# Side-chain replacements in a minibinder against a SWIM zinc finger protein

The target was a SWIM zinc finger family protein from Allobaculum, possibly a single domain of it.

Target sequence: MSYWGYSSYVSVDEQMPMAEAYIQKARKKGTLIDPVIADDSRRKICSTWWGDAWCRNLERYSFFSNRLPRGRRYVKNGFVLDLQIQKGVIEGLVQGTTRKPYNVVVRIDPLHPNVAARIQERCEFGISSLDALVNGQFPKDLQDLFASKEGLFPGPHEIHFDCSCPDGASMCKHVAAVMYGTALRLEERPLLLFELRGIDPQSLVEKAIENRLEQMLKNADRPSSRILTENVGDLFGI

Starting minibinder sequence: GKERKKEIIELLKEIIKDLRKLKKGKIINDIIKELVIMAALGAEKALKIYVKAKIKVFKFNGIDEKIIEKMKKLAKLL

The predicted pose of the binder on its target:
Amino acid sequence: MSYWGYSSYVSVDEQMPMAEAYIQKARKKGTLIDPVIADDSRRKICSTWWGDAWCRNLERYSFFSNRLPRGRRYVKNGFVLDLQIQKGVIEGLVQGTTRKPYNVVVRIDPLHPNVAARIQERCEFGISSLDALVNGQFPKDLQDLFASKEGLFPGPHEIHFDCSCPDGASMCKHVAAVMYGTALRLEERPLLLFELRGIDPQSLVEKAIENRLEQMLKNADRPSSRILTENVGDLFGI
Amino acid sequence: GKERKKEIIELLKEIIKDLRKLKKGKIINDIIKELVIMAALGAEKALKIYVKAKIKVFKFNGIDEKIIEKMKKLAKLL
């Protein structure tokens, strides 16, 4: 066994050119990437309470190792080159210390159906809370839905990591970077947290639209219920 | 008022049309879907936050400046 196989430090100045070369290669191929772009003038990564709450949820679990600070640094330095989220899966491309970026996959367990049903019921009956969510405002009266034991934020046993890097830790710095990058995505798209936990965000949106249509009809006598649908159809291009 | 909302809708239609002309891919399709959902809900604040974020991503990827300028105009209207 040789300790010569460990480079103890690769500087940001050495990683930045590798990241830039990858980006230029993607541009030449016409391949779009969706990077995590942080405001590097801030000490904190996030500017919203729910982005902060996601980060605090990660940080309260000792099993996520001491690599979280390096993950935050990776996000601030722009090393999460691509981050795509779909139903319970987070896929990240992270510039590490080698030329080829590492592939990170995070799988998050869906909520138990009984828990999911209670959360959906709470959102349906709490229309003001759903409107705030849709408008990019997470009301604090829903904070228990996010951080409780049976809440939307996953516990450590509900999060499963895989990274192509050679680090043997349970959570490497590349996985940590993807988890922090997810906080920034949640700030852009608050309903994404529901999708991560197996709740179809489109069914929540459709219910909110139906409720708005019913209020409009109630206030506007008997107008055509198709007015809003026609406008949405035009935006979709039919 | 109503004039501003009409201008927003017209600009969104132009942006979506331009985005559809780009190569089909998950990222572009997801952006179109999200723009439509937020517009349908009247979620102007959420739409503004999202549009500003995607301007940065479009600049990062070297997307056609004409699309970026329409996105900037949209963000100002919101």
């Amino acid at each position: 066994m040789s300790y010569w196989g460990y480079s103890s430090y690769v500087s940001v100045d050495e990683q930045m050119p590798m990241a830039e070369a990858y980006i230029q290669k993607a541009r030449k191929k016409g391949t779009l990437i969706d990077p995590v772009i942080a405001d590097d003038s801030r000490r904190k990564i996030c500017s919203t309470w729910w982005g902060d709450a996601w980060c605090r949820n990660l940080e309260r679990y000792s099993f996520f190792s001491n690599r979280l600070p390096r993950g935050r640094r990776y996000v601030k330095n722009g090393f999460v080159l691509d981050l795509q989220i779909q139903k319970g899966v987070i896929e990240g491309l992270v510039q590490g210390t080698t030329r080829k970026p590492y592939n990170v996959v995070v799988r998050i367990d869906p909520l138990h159906p009984n828990v999911a049903a209670r959360i959906q019921e709470r959102c349906e009956f709490g229309i003001s809370s759903l409107d705030a969510l849709v408008n990019g405002q997470f009301p604090k009266d829903l904070q228990d839905l996010f951080a409780s034991k049976e809440g939307l934020f996953p516990g450590p046993h509900e999060i499963h990591f895989d990274c192509s890097c050679p680090d043997g830790a349970s959570m490497c710095k590349h996985v940590a970077a993807v988890m922090y990058g997810t906080a920034l995505r949640l700030e852009e798209r608050p309903l994404l947290l529901f999708e991560l936990r197996g709740i179809d965000p489109q069914s929540l949106v459709e219910k909110a639209i139906e409720n708005r249509l019913e209020q409009m009809l109630k206030n506007a006598d008997r107008p055509s219920s198709r007015i809003l649908t026609e406008n949405v159809g035009d935006l979709f291009g039919i | 008022g109503k004039e501003r909302k009409k201008e927003i809708i017209e600009l969104l239609k132009e942006i979506i049309k331009d985005l559809r002309k780009l190569k089909k891919g998950k990222i572009i399709n997801d952006i179109i879907k999200e723009l439509v959902i937020m517009a349908a809900l009247g979620a102007e604040k959420a739409l503004k936050i999202y549009v500003k974020a995607k301007i940065k991503v479009f600049k990062f990827n070297g997307i056609d400046e004409k699309i970026i300028e329409k996105m900037k105009k949209l963000a100002k209207l919101l």

All structures and binding effects here were predicted, not measured, and may be mistaken.

## 1. Glu34 to Met

Replacing Glu34 in the binder's second helix with Met was predicted to weaken binding greatly relative to the starting design, the first parent. The glutamate had lain against target Arg189 and formed a salt bridge with it. Uncharged methionine cannot make that pairing, a likely cause of the loss, although the candidate could not be placed reliably on the target.

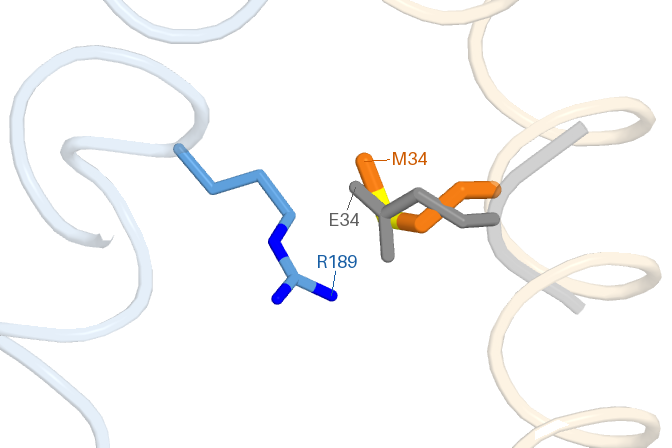
Binder Glu34 to Met beside target Arg189, with the old side chain gray, the new one orange and target residues blue. Throughout, dashed lines are the polar contacts of just the one model drawn; the text goes by what most predictions agree on, which may be fewer bonds.

## 2. Ala46 to Ser

Changing Ala46 to Ser in the binder's third helix left the candidate behind the parent in the prediction. Alanine had grazed target Val134, while serine only brushed Asn135, Gly136 and Glu188. The added hydroxyl may have brought polarity and bulk without finding a hydrogen-bond partner.

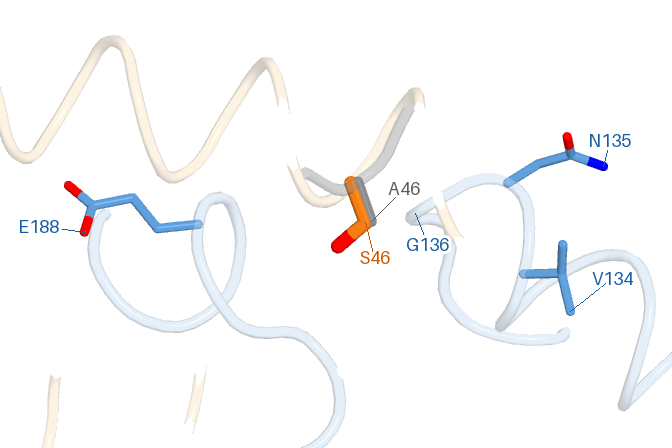
Binder Ala46 to Ser, with target Val134, Asn135, Gly136 and Glu188.

## 3. Ile63 to Trp

Ile63 to Trp, in a binder loop, was predicted to weaken binding. Both side chains rested on target Leu32, so the large ring found no new partner. Elsewhere, binder Lys33 gained a salt bridge to target Glu195, and binder Lys13 left target Asp234. These mixed changes gave no clear reason for the decline.

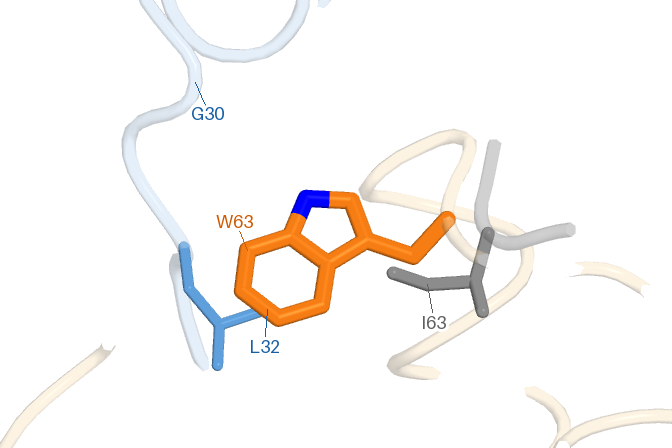
Binder Ile63 to Trp, with target Gly30 and Leu32.

## 4. Phe60 to Trp

With Phe60 to Trp in the third helix, the candidate came out far behind in the prediction. Phenylalanine had packed against target Ile23, Ile33 and Pro35, with a backbone hydrogen bond to Arg27. Tryptophan kept Ile23 and Pro35 and reached target Ile37, but lost the others. That exchange alone need not have been costly; the larger ring may simply have fitted this hydrophobic patch poorly.

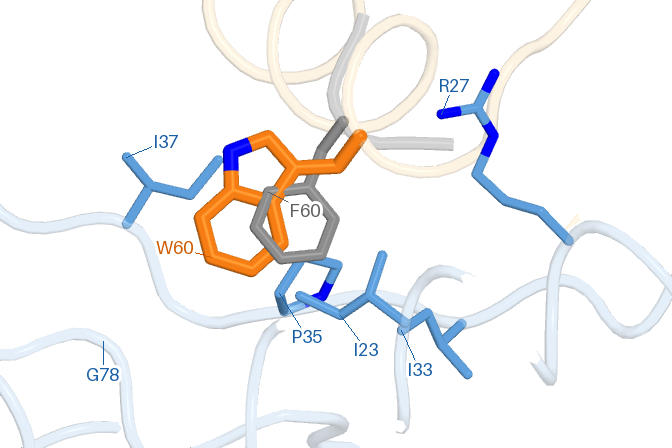
Binder Phe60 to Trp, with target Ile23, Arg27, Ile33, Pro35 and Ile37.

## 5. Lys54 to Arg

Lys54 to Arg, also in the third helix, was predicted to strengthen binding, and this candidate became the parent. Arginine preserved lysine's salt bridges to target Asp34 and Glu188, though it approached the like-charged Arg185. Its broad guanidinium group may have spanned the acidic side chains better. Binder Lys26 also gained a hydrogen bond to the backbone of target Ile85.

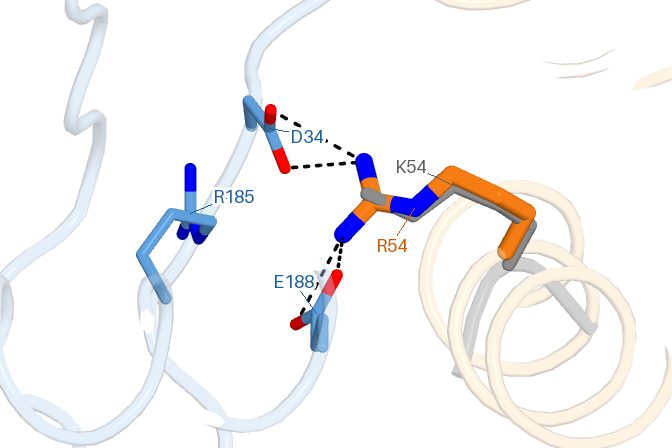
Binder Lys54 to Arg, with target Asp34, Arg185 and Glu188.

## 6. Ala43 to Ser

Replacing Ala43 with Ser, in the loop between the binder's second and third helices, left predicted binding about level, and the parent was retained. Alanine had packed on target Val134, whereas serine hydrogen-bonded to Asp131. The polar contact may only have repaid the lost nonpolar one.

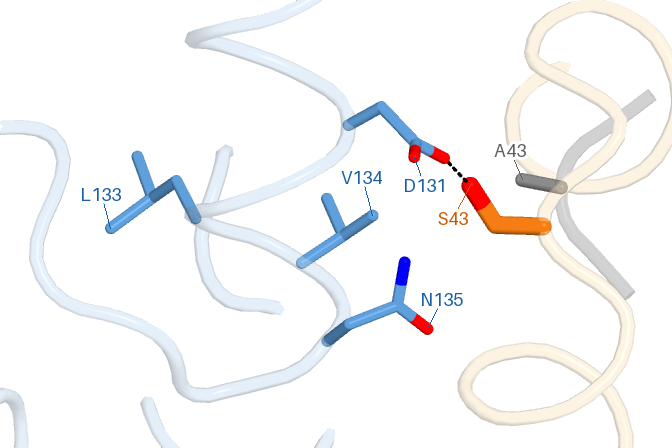
Binder Ala43 to Ser, with target Asp131, Leu133, Val134 and Asn135.

## 7. Tyr50 to Gln

Tyr50 to Gln in the third helix put the candidate far behind the parent in the prediction. Tyrosine had lain against target Arg189, but glutamine made only glancing contact with it and Glu188. Binder Val57 also lost its packing on target Pro35. An aromatic ring offers arginine a broad, electron-rich face, which a flexible amide probably could not replace.

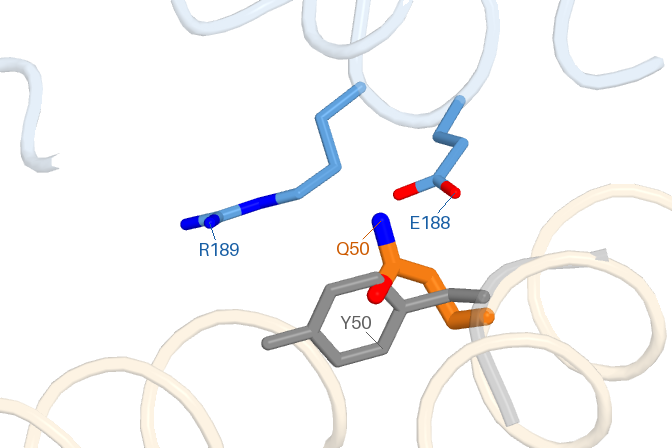
Binder Tyr50 to Gln, with target Glu188 and Arg189.

## 8. Asn61 to Glu

Predicted binding weakened when Asn61, late in the third helix, was changed to Glu. Asparagine had packed on target Leu32 and Ile33 and hydrogen-bonded to the Ile33 backbone. Glutamate exchanged these for contact with Pro35 and a backbone hydrogen bond to Arg27, while binder Ile63 lost hold of target Leu32. The short, neutral amide apparently suited this target loop better.

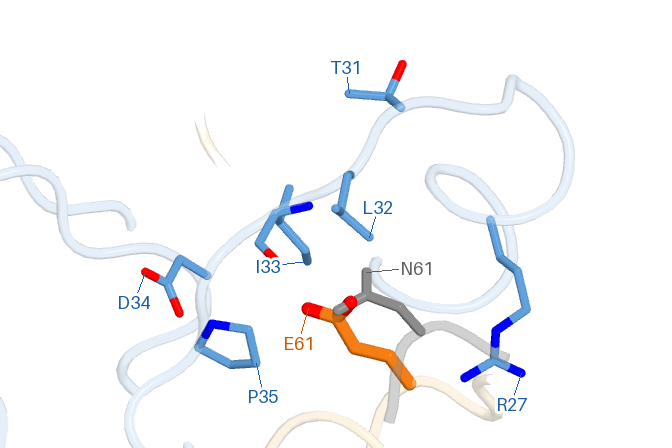
Binder Asn61 to Glu, with target Arg27, Leu32, Ile33 and Pro35.

## 9. Met38 to Ile

Met38 to Ile in the second helix was predicted to weaken binding sharply. Methionine had only skimmed target Glu188, and isoleucine made no lasting target contact, too small a difference to explain the result. However, binder Lys26 and Ile27 lost their contacts with target Gln84, Ile85 and Gln86. The stiffer, branched side chain may have disturbed how the helix sat.

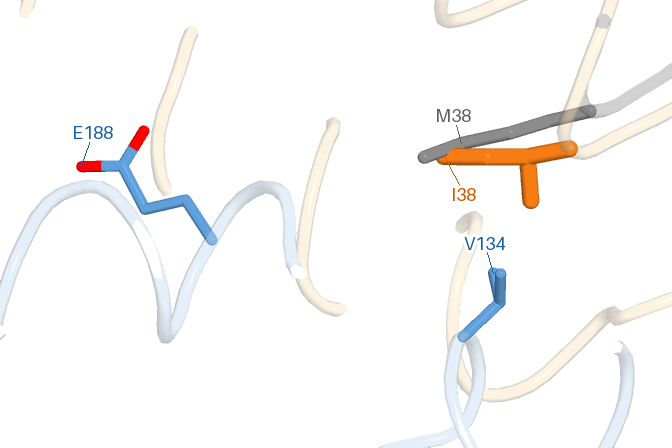
Binder Met38 to Ile, with target Val134 and Glu188.

## 10. Ile37 to Tyr

The candidate with Ile37 to Tyr in the second helix came out ahead in the prediction and became the parent, carrying Arg54 with it. Isoleucine had packed on target Val205. Tyrosine kept that contact and extended to Pro201 and Gln202, suggesting that this partly nonpolar surface had room for a larger side chain.

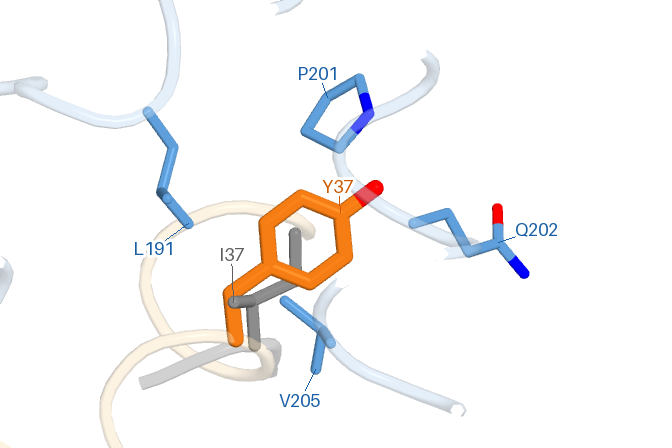
Binder Ile37 to Tyr, with target Leu191, Pro201, Gln202 and Val205.

## 11. Lys24 to Arg, Tyr37 to Lys and Tyr50 to Ile

Together, Lys24 to Arg, Tyr37 to Lys and Tyr50 to Ile were predicted to weaken binding greatly, and no dependable bound arrangement emerged. In the parent, binder Lys24 lay in a loop without a lasting target contact. Tyr37 had covered target Pro201, Gln202 and Val205, and Tyr50 had covered Glu188 and Arg189. Removing both rings was a plausible cause, but no single replacement could be blamed.

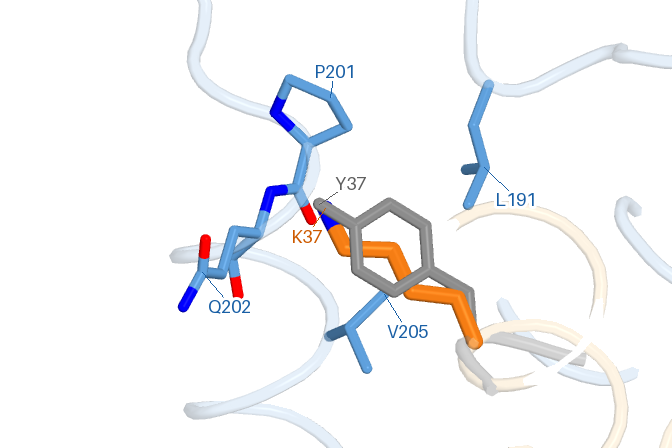
Binder Tyr37 to Lys, laid onto the parent's pose, with target Leu191, Pro201, Gln202 and Val205.

## 12. Lys2 to Glu, Arg20 to Glu and Ile27 to Val

Combining Lys2 to Glu, Arg20 to Glu and Ile27 to Val made little difference to predicted binding, so the parent stayed. In the binder's first helix, position 2 lost its contact with target Ile227, and position 20 had no persistent partner either way. In the second helix, the smaller Val27 kept target Leu32 and Asp34 but gave up Ile33 and Gln84. The lost contacts seemed dispensable, unless opposing effects had cancelled.

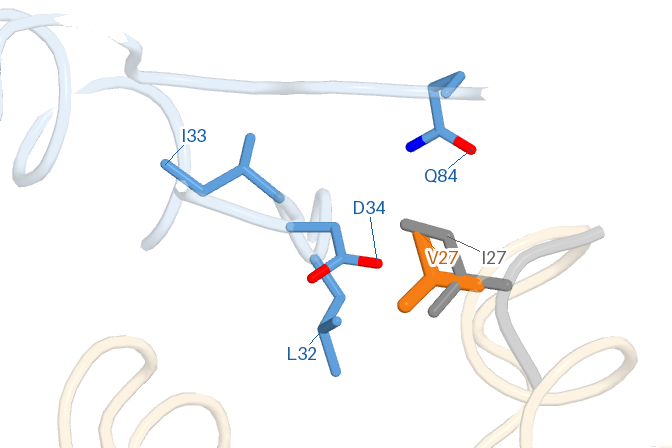
Binder Ile27 to Val, with target Leu32, Ile33, Asp34 and Gln84.

## 13. Lys26 to Arg, Tyr50 to Phe and Phe60 to Ile

Lys26 to Arg, Tyr50 to Phe and Phe60 to Ile jointly came out ahead in the prediction, and all were carried into the new parent. In the second helix, Arg26 still packed on target Gln86, but traded lysine's hydrogen bond to the Ile85 backbone for one to Gln86 and a salt bridge with Glu91. Phe50 lost target Glu188 yet stayed on Arg189, suggesting that the ring mattered more than the hydroxyl.

Binder Ile60 packed on target Ile23, Pro35 and Ile37, losing Ile33 and the bond to Arg27. Tryptophan had shown the same pattern, so its poor result more likely reflected size or shape. Credit for the gain could not be divided among the replacements.

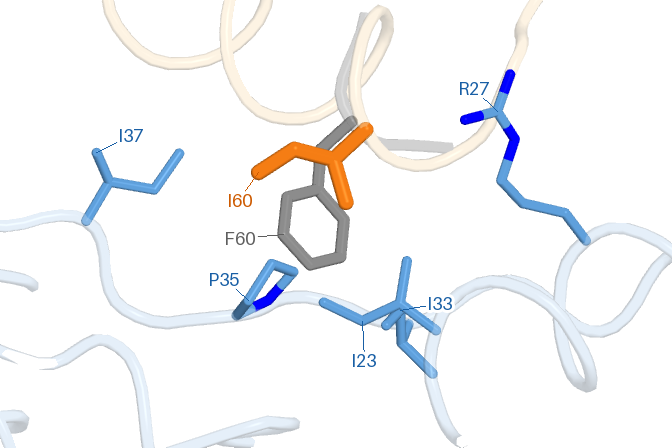
Binder Phe60 to Ile, with target Ile23, Arg27, Ile33, Pro35 and Ile37.

## 14. Glu34 to Met, Met38 to Leu and Arg54 to Gln

The prediction placed Glu34 to Met, Met38 to Leu and Arg54 to Gln, made together, far behind the parent, with no trustworthy placement on the target. The candidate lacked the charges that had paired binder Glu34 with target Arg189 and binder Arg54 with target Asp34 and Glu188. Met38 had only brushed target Leu130 and Glu188. Since Glu34 to Met had been very costly alone, little could be learned about the other replacements.

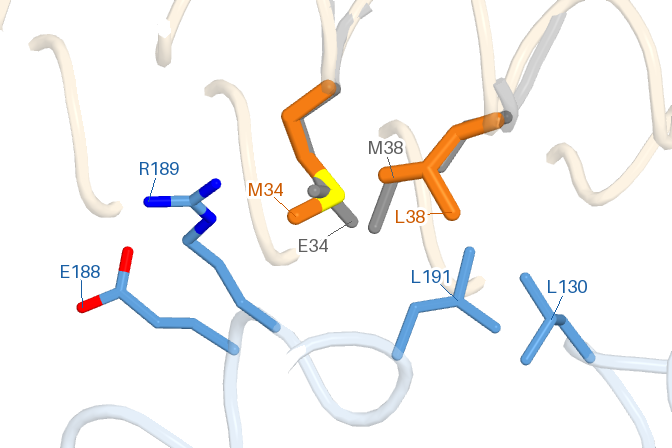
Binder Glu34 to Met and Met38 to Leu, laid onto the parent's pose, with target Leu130, Glu188, Arg189 and Leu191.

## 15. Arg26 to Lys, Lys45 to Glu and Ala46 to Gly

With Arg26 to Lys, Lys45 to Glu and Ala46 to Gly, predicted binding was essentially unchanged, and the parent was kept. Lys26 lost the bonds to target Gln86 and Glu91 and only grazed that strand region around Gln84 to Gln86. Early in the third helix, Glu45 shifted its backbone hydrogen bond from target Asp131 to Asn135, and Gly46 lost its own to Asp131. Binder Leu41 and Ala43 gained packing on target Val134, perhaps in compensation. The result cautioned against crediting Arg26 alone for the earlier gain.

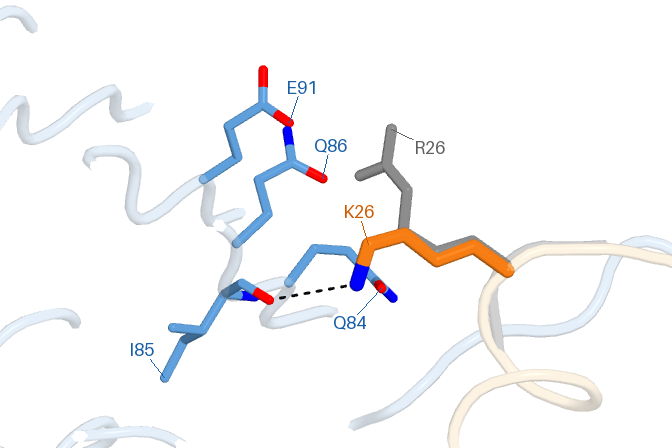
Binder Arg26 to Lys, with target Gln84, Ile85, Gln86 and Glu91.

## 16. Asn61 to Phe

Asn61 to Phe was predicted to weaken binding, and the parent stood. Phenylalanine kept target Leu32 and spread across Ile23, Arg27, Ile33 and Pro35, but lost the hydrogen bond to the Ile33 backbone. Neighbouring binder Ile60 also left target Pro35. Glutamate had forfeited the same bond, so this polar link seemed worth more than wider packing.

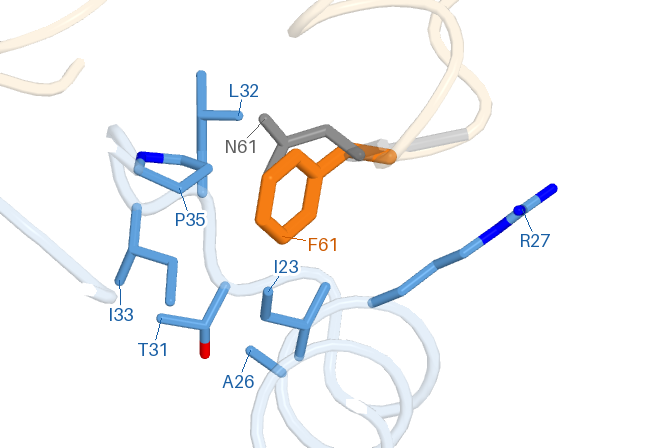
Binder Asn61 to Phe, with target Ile23, Arg27, Leu32, Ile33 and Pro35.

## The best design and the target's preferences

Candidate 13 was the best overall and came out far ahead of the starting design in the prediction, with a confidently modelled interface. It carried Lys26 to Arg, Ile37 to Tyr, Tyr50 to Phe, Lys54 to Arg and Phe60 to Ile.

Final sequence: GKERKKEIIELLKEIIKDLRKLKKGRIINDIIKELVYMAALGAEKALKIFVKARIKVFKINGIDEKIIEKMKKLAKLL

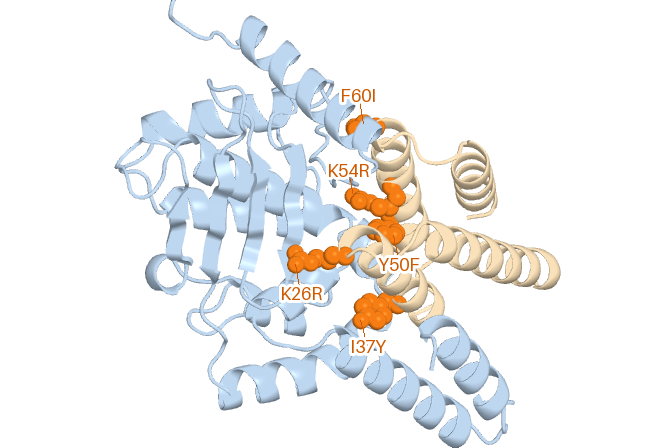
The whole final complex, with the target pale blue, the binder pale orange and side chains that differ from the start as orange spheres.

The predictions favored an interface carried by the binder's second and third helices. Around target Arg189, they favored an acid at binder position 34 and an aromatic ring at 50. Target Asp34 and Glu188 were best met by a positive charge at binder position 54, with arginine ahead of lysine.

Tyrosine was preferred at binder position 37, where it finally lay against target Leu191, Gln202, Val205 and Phe236. Nearby binder Val36, Ala40 and Leu41 supplied further nonpolar packing, though they were never varied. On the patch around target Ile23 and Pro35, the predictions favored a moderately sized hydrophobic residue at binder position 60, beside an Asn61 bonded to the target backbone. Position 26 accommodated either arginine or lysine.

The predictions argued against neutralizing binder Glu34, removing the ring at 50, or placing tryptophan at 60 or 63. They also disfavored isoleucine at 38, serine at 46, and glutamate or phenylalanine at 61, where even broader contact did not make up for a lost hydrogen bond.